# A minibinder against the Panacea domain protein SocA-like antitoxin

Target, antitoxin SocA-like Panacea domain-containing protein (possibly a single domain of it): MNKLADHILYRANQLNKPITNLQLQKVWYFTLGYLINKGYIKEAKNEFEDSNLQAWLYGPVVPELYEKYKEYKSTPIQDEGKEISTYTDRDIQNMIDKLILMNPFTLVDMSHTHTLWVKNKDAIENNGYRPKYKFENLEETFNG

Starting binder, 63 residues: MTPAERADLRRLQRSKKAEAKFSAVVNRLRKKGGKPTPAEQRELDEARYRHAIAAYKYAMGLD

The two are predicted to dock like this:
Amino acid sequence: MNKLADHILYRANQLNKPITNLQLQKVWYFTLGYLINKGYIKEAKNEFEDSNLQAWLYGPVVPELYEKYKEYKSTPIQDEGKEISTYTDRDIQNMIDKLILMNPFTLVDMSHTHTLWVKNKDAIENNGYRPKYKFENLEETFNG
Amino acid sequence: MTPAERADLRRLQRSKKAEAKFSAVVNRLRKKGGKPTPAEQRELDEARYRHAIAAYKYAMGLD
């Protein structure tokens, strides 16, 4: 179970804005970045720890989460999500909501400016390489 | 105008400028036709990513 993903889907449902698998992955990644930037390091580590977060062609992906919803392909996920008390903080929810409402390909492009993706661009694009993120990669990117 | 409103306006202006620059590069390369040279591809990529960063920062209220 991915608690942050469940809460993101819950917010998408509350906003009446169903999101795709691609959107879910990007919103998850940038929410984790927001948590790091605002000092919610313990929460960010808890979500990151078993995620196996990887850099794919269209940016960061949690593979187990991708597999869970891959049957939807490019159509919106039909899952009500679940409110998670950790993420009911007003500022966290406002950030999640803003990310949900953003163009997901803008988020993809933003993620392509981050060091792990940039460093491995040719291998990712040409050889199907999917390097795994380390938490320090995220700290360098988001904990300015 | 408050300092906060002025900051938000500056973020919007930067986002619009980056978008215009990206559109201009796309349009110039489209009119030229053919496959972009490596230098043209780098110019296109730079403009694309500058726009994405500026749009993200405007949406998020970040500097």

The site was largely helical. The target's F30, M95, M102 and M110 formed a hydrophobic patch, with the polar D109 and T113 beside it. The binder approached with its second helix: R48, Y49 and A52 lay against the target's D109, and Y49 also reached T113. Further along, binder I53 met the target's M110, Y56 met F30 and M110, A59 met M102, and M60 met M95.

None of these binders was made or assayed, so all structures and binding effects here are predictions. Each round altered the incumbent, the best design up to that point, and substitutions always refer to the binder.

## The hydrophobic patch

Round 1 tried M60→E, which came out behind the starting design in the prediction. Methionine had rested on the target's M95, whereas the glutamate variant could not be placed with confidence. A charge was probably costly on so oily a surface.

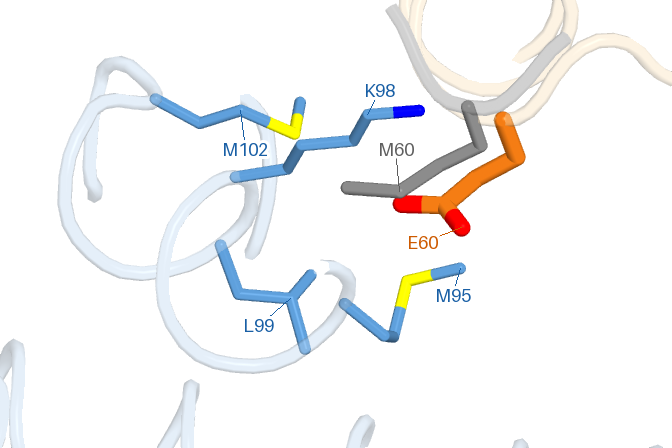
M60→E overlaid on the earlier pose, with the old side chain gray, the new one orange, and target M95, K98, L99 and M102 blue. Dashes in these pictures mark polar contacts in a single prediction; a bond that most other predictions lack is treated as absent in the text.

Round 2 combined A52→M and A59→R, and also fell behind. The alanines had touched the target's D109 and M102, respectively, and no reliable pose emerged with the longer side chains. Crowding at either position could have been responsible.

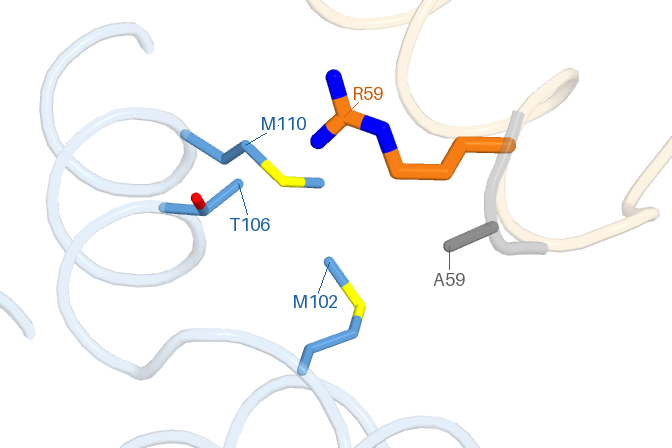
A59→R with target M102, T106 and M110.

In round 3, S23→Q and Y56→H came out far ahead in the prediction, and both were carried forward. Binder position 23, in the first helix, made no stable contact before or after. Y56 had lain on the target's F30 and M110; histidine kept M110, reached F142 and hydrogen-bonded to H114.

The surrounding contacts shifted too. Binder A55 settled on the target's M110, and binder Y58 leaned on K98, forming a backbone hydrogen bond with it, while binder Y49 left D109 and I53 left M110. The smaller, polar ring may have let the helix seat differently, although neither substitution was tested alone.

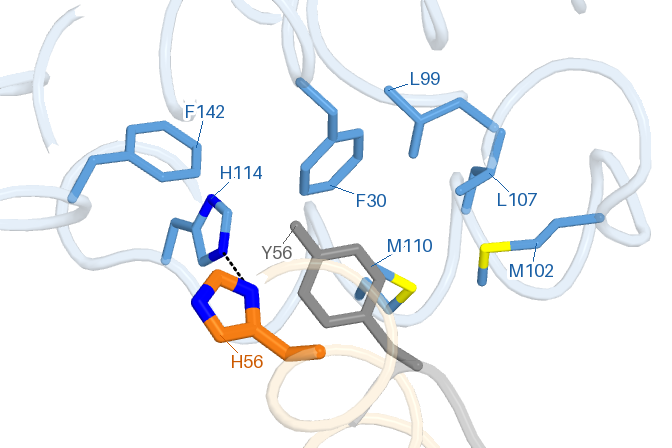
Y56→H with target F30, M110, H114 and F142.

## Along the second helix

Y49→E, in round 4, finished behind the new incumbent. Tyrosine had covered the target's T113, which glutamate only grazed. Losing the ring's broad surface probably mattered, and an acid near the target's D109 may have added repulsion.

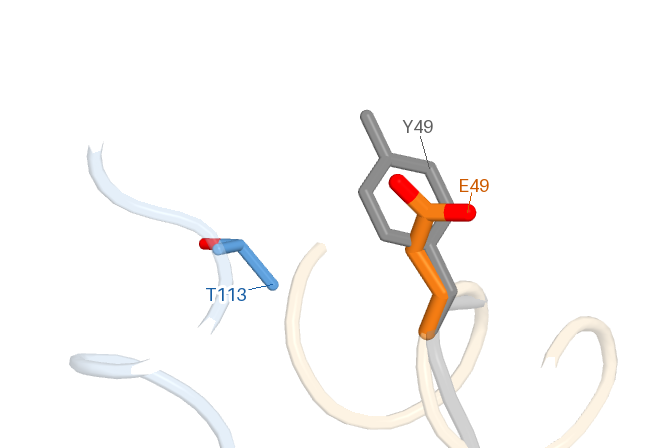
Y49→E with target T113.

Round 5 introduced A55→R and landed far behind. Alanine had sat against the target's M110, and the arginine variant had no dependable pose. A space suited to a methyl group likely could not hold a long, charged chain.

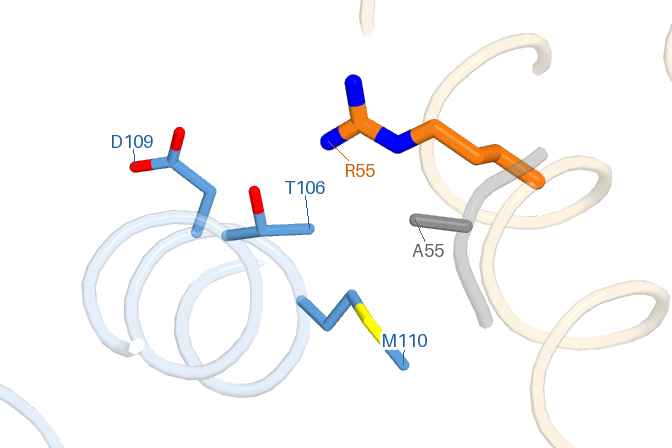
A55→R with target T106, D109 and M110.

For round 6, R48→K was paired with A59→F, and the prediction put the pair behind. Lysine stayed on the target's D109 and formed a salt bridge. Phenylalanine exchanged alanine's contact with target M102 for F30, M95, L99, M110 and F142. Binder E19 gained a hydrogen bond to the target's N103, and binder M60 reached N37.

However, binder H56 lost the target's M110 and F142, and M60 lost F30. The new ring seemed to take over surface that its neighbours had already covered, showing how added contacts can come at the expense of existing ones.

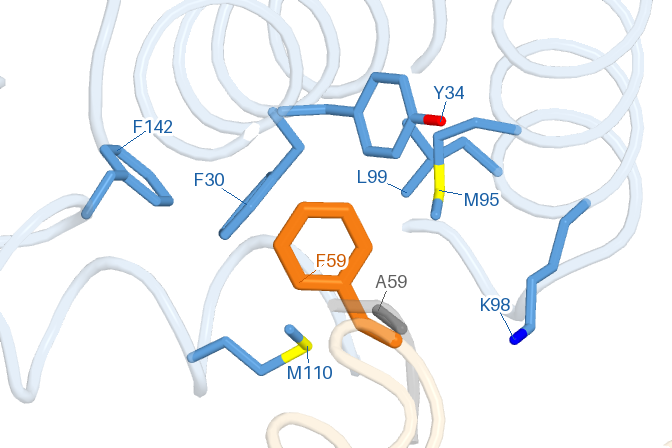
A59→F with target F30, M95, L99, M110 and F142.

Round 7, A55→I with H56→I, came out far behind. Both original residues had touched the target's M110, and histidine had also engaged F142 and H114. The variant's placement was uncertain, leaving extra bulk at 55 and loss of the histidine as possible causes.

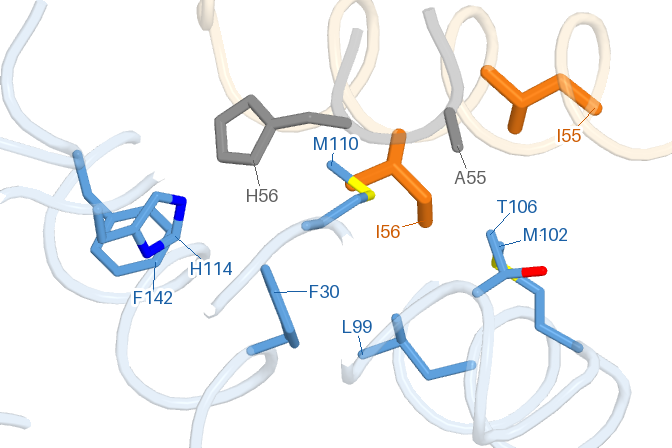
A55→I and H56→I with target F30, M110, H114 and F142.

Y49→L and A55→L left round 8 far behind as well. No trustworthy pose showed what became of their contacts with the target's T113 and M110. Every design that enlarged binder A55 had now lacked a clear pose, which suggested a tight fit, though only arginine had been tried alone.

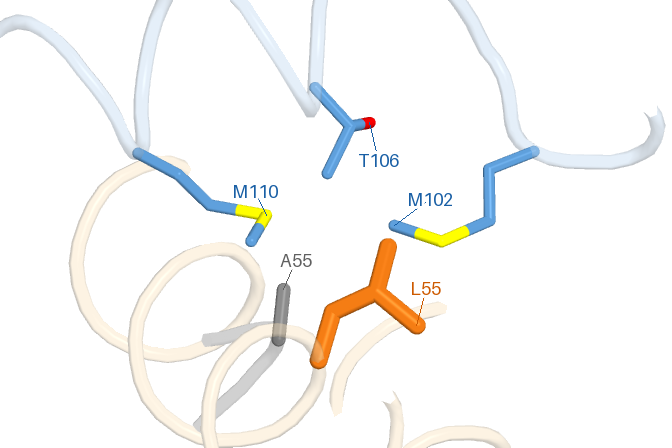
A55→L with target M102, T106 and M110.

Round 9 made H56→I by itself, and it was far behind in the prediction. Isoleucine touched the target's F30, M102, L107 and M110, but gave up F142 and the hydrogen bond to H114. Binder I53 regained the target's M110 and A59 met K98, while binder H51, A52 and A55 lost T106, D109 and M110, respectively. Hydrophobic contact apparently could not replace histidine's flat shape and polar nitrogens.

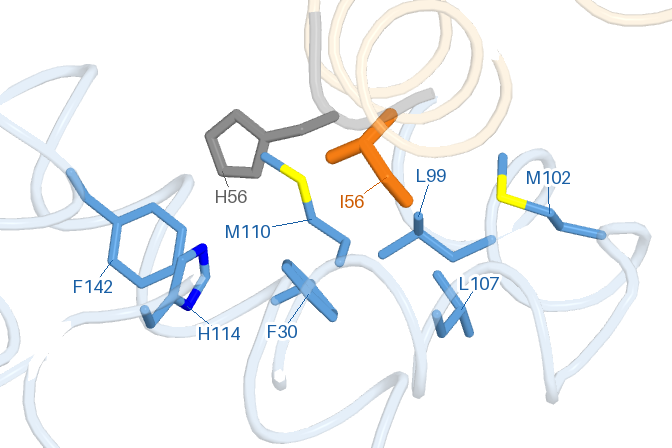
H56→I with target F30, M102, L107, M110, H114 and F142.

In round 10, R48→K and H56→W together fell far behind. Lysine again formed a salt bridge with the target's D109. Tryptophan kept the target's M110 and F142 and added F30 and M95, but lacked the bond to H114. Binder A59 lost the target's M102, and binder M60 moved from F30 and F142 to N37. As in round 6, a large ring appeared to displace its neighbours, but both designs also carried the lysine, whose share remained unknown.

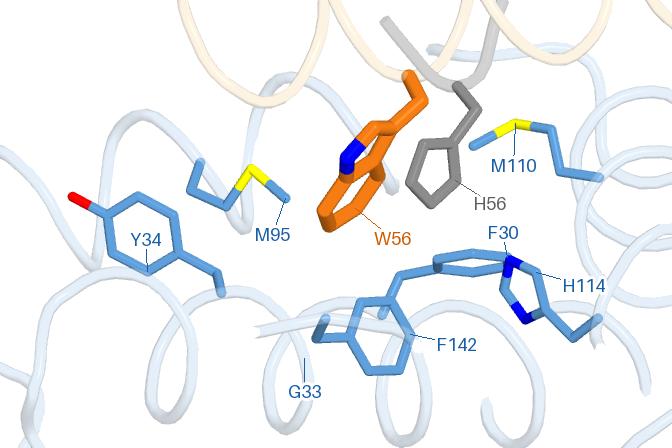
H56→W with target F30, M95, M110, H114 and F142.

Round 11 brought H51→N and M60→Q, and ended far behind the incumbent. Binder H51 had rested on the target's T106, which asparagine scarcely reached. Binder M60 had covered the target's F30, M95 and F142, whereas glutamine met only Y34. Both positions lost packing, so either could have contributed.

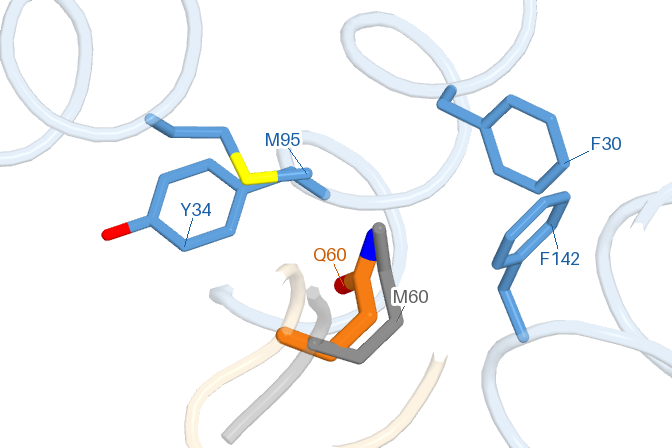
M60→Q with target F30, Y34, M95 and F142.

## The edges of the site

The L62→I substitution of round 12 came out about level, and the incumbent was retained. Leucine, in the binder's terminal loop, had only brushed the target's N37, and isoleucine made no lasting contact. There was probably little at stake in this peripheral position.

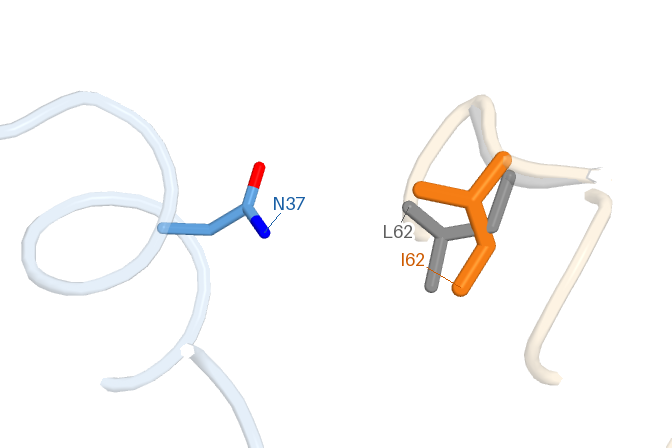
L62→I with target N37.

Round 13 joined F22→I to Y49→Q, and the prediction placed it far behind. Binder position 22 lost a faint contact with the target's D109, position 49 lost T113, and binder R48 also came away from D109. This agreed with round 4 on the value of the tyrosine, although F22→I might also have disturbed the binder's own fold.

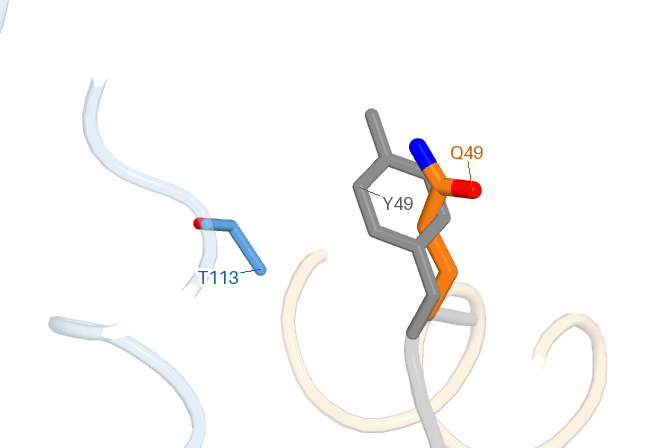
Y49→Q with target T113.

With R48→N, round 14 came out far behind. Arginine had lain along the target's D109, while asparagine hardly met it. The short, neutral amide presumably lacked both the reach and the positive charge that suited this aspartate.

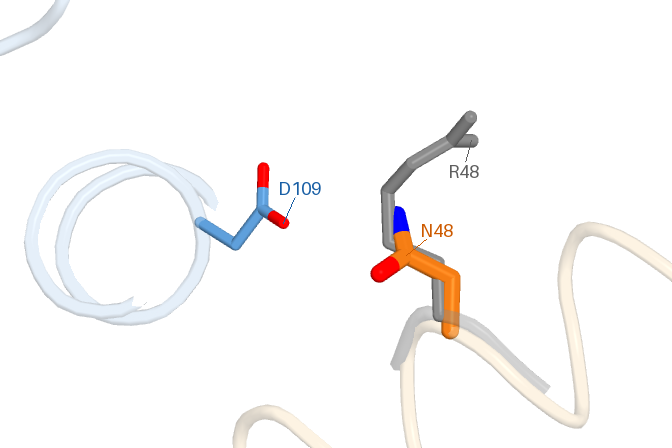
R48→N with target D109.

Round 15 tested A52→M alone and finished far behind. Methionine kept alanine's contacts with the target's D109 and M110 and added T113. Yet binder R48, Y49 and A59 lost their partners, the target's D109, T113 and M102. The longer side chain may have acted as a wedge, lifting the helix away.

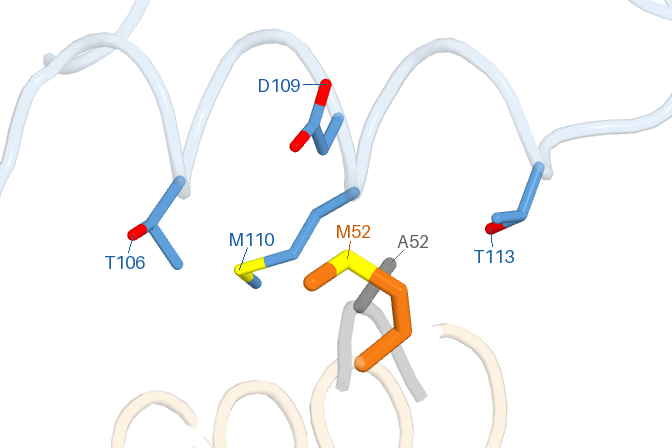
A52→M with target T106, D109, M110 and T113.

## Around the target's K98 and M95

In round 16, D8→Y was far behind in the prediction. From the binder's first helix, aspartate had formed a salt bridge with the target's K98; tyrosine made only glancing contact. The charge pair therefore seemed important, despite lying outside the main binding helix.

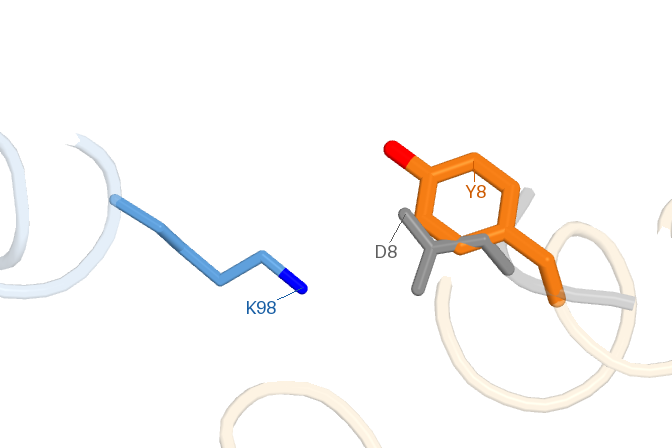
D8→Y with target K98.

Round 17 combined Y58→F and L62→A, which came out behind. Phenylalanine preserved the packing and backbone hydrogen bond with the target's K98 and added M102, while alanine lost leucine's marginal contact with the target's N37. These contacts did not explain the result.

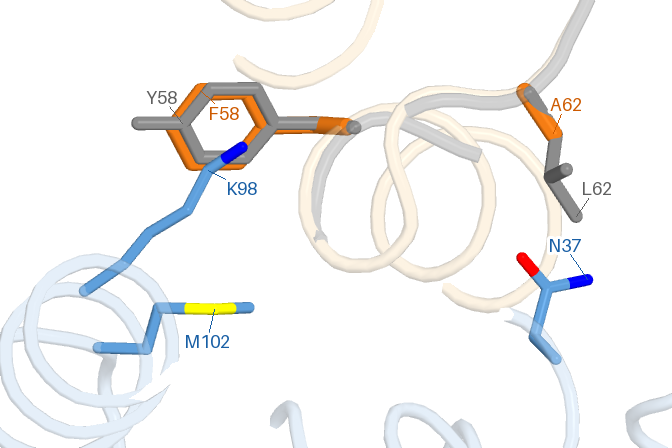
Y58→F and L62→A with target N37, K98 and M102.

M60→Y, in round 18, came out ahead in the prediction and joined the incumbent. Tyrosine retained methionine's contacts with the target's F30, M95 and F142, added Y34, and hydrogen-bonded to the backbone of F30. Its ring likely suited this aromatic pocket, while its hydroxyl found a polar partner.

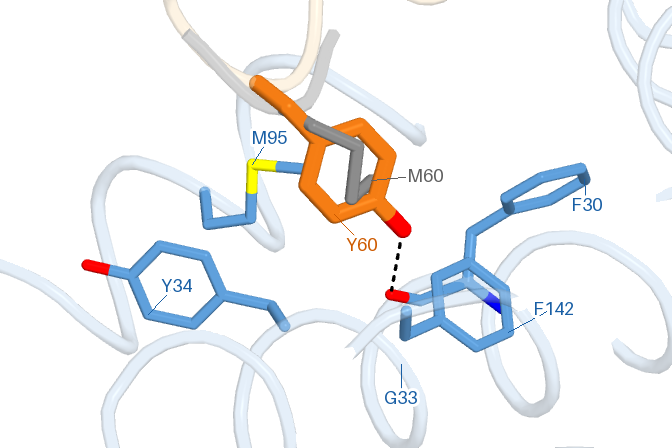
M60→Y with target F30, Y34, M95 and F142.

Round 19 tried Y60→W, which fell far behind that incumbent. Tryptophan still touched the target's Y34, M95 and F142, but lost both the packing and the hydrogen bond with F30. The wider ring, with no hydroxyl, probably could not reproduce tyrosine's fit.

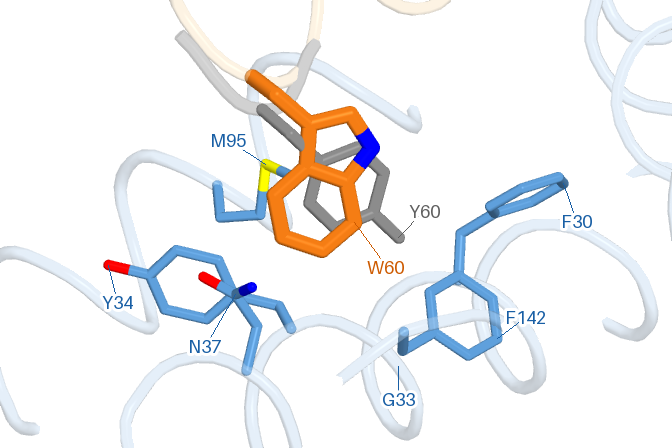
Y60→W with target F30, Y34, M95 and F142.

## The whole interface

The best design was that of round 18, which carried S23→Q, Y56→H and M60→Y and came out far ahead of the start, with a confidently predicted interface.

Final binder: MTPAERADLRRLQRSKKAEAKFQAVVNRLRKKGGKPTPAEQRELDEARYRHAIAAHKYAYGLD

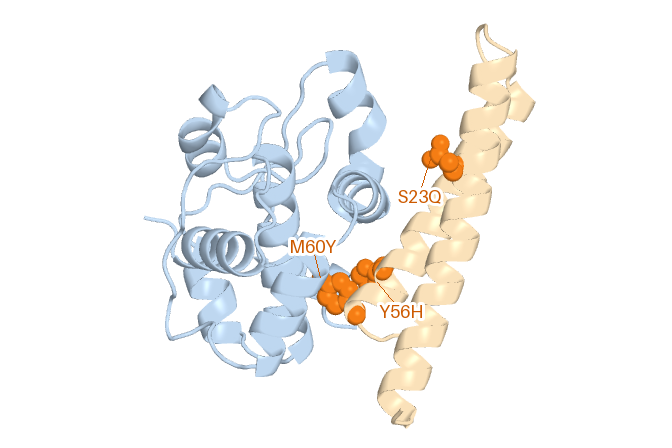
The final complex, with the target pale blue, the binder pale orange, and side chains that differ from the start as orange spheres.

At the hydrophobic patch, the predictions favored rings of a particular size. Binder position 60 did best as tyrosine, bonded to the backbone of the target's F30. Binder position 56 did best as histidine, against the target's M110 and F142, although its earlier hydrogen bond to H114 was not evident in the final model. Alanine was favored at binder positions 52, 55 and 59, where the helix lay close to the target's D109, M110 and M102.

Around this core, the predictions favored complementary charges: an acid at binder position 8 for the target's K98, and a long, basic side chain at 48 for D109. Binder Y49, H51 and Y58 completed the interface on the target's T113, T106 and K98. The changes to avoid, on the computed evidence, were enlarging the alanines, giving up either charge pair, removing the ring at 49, using isoleucine at 56 or glutamate at 60, and putting tryptophan at either 56 or 60.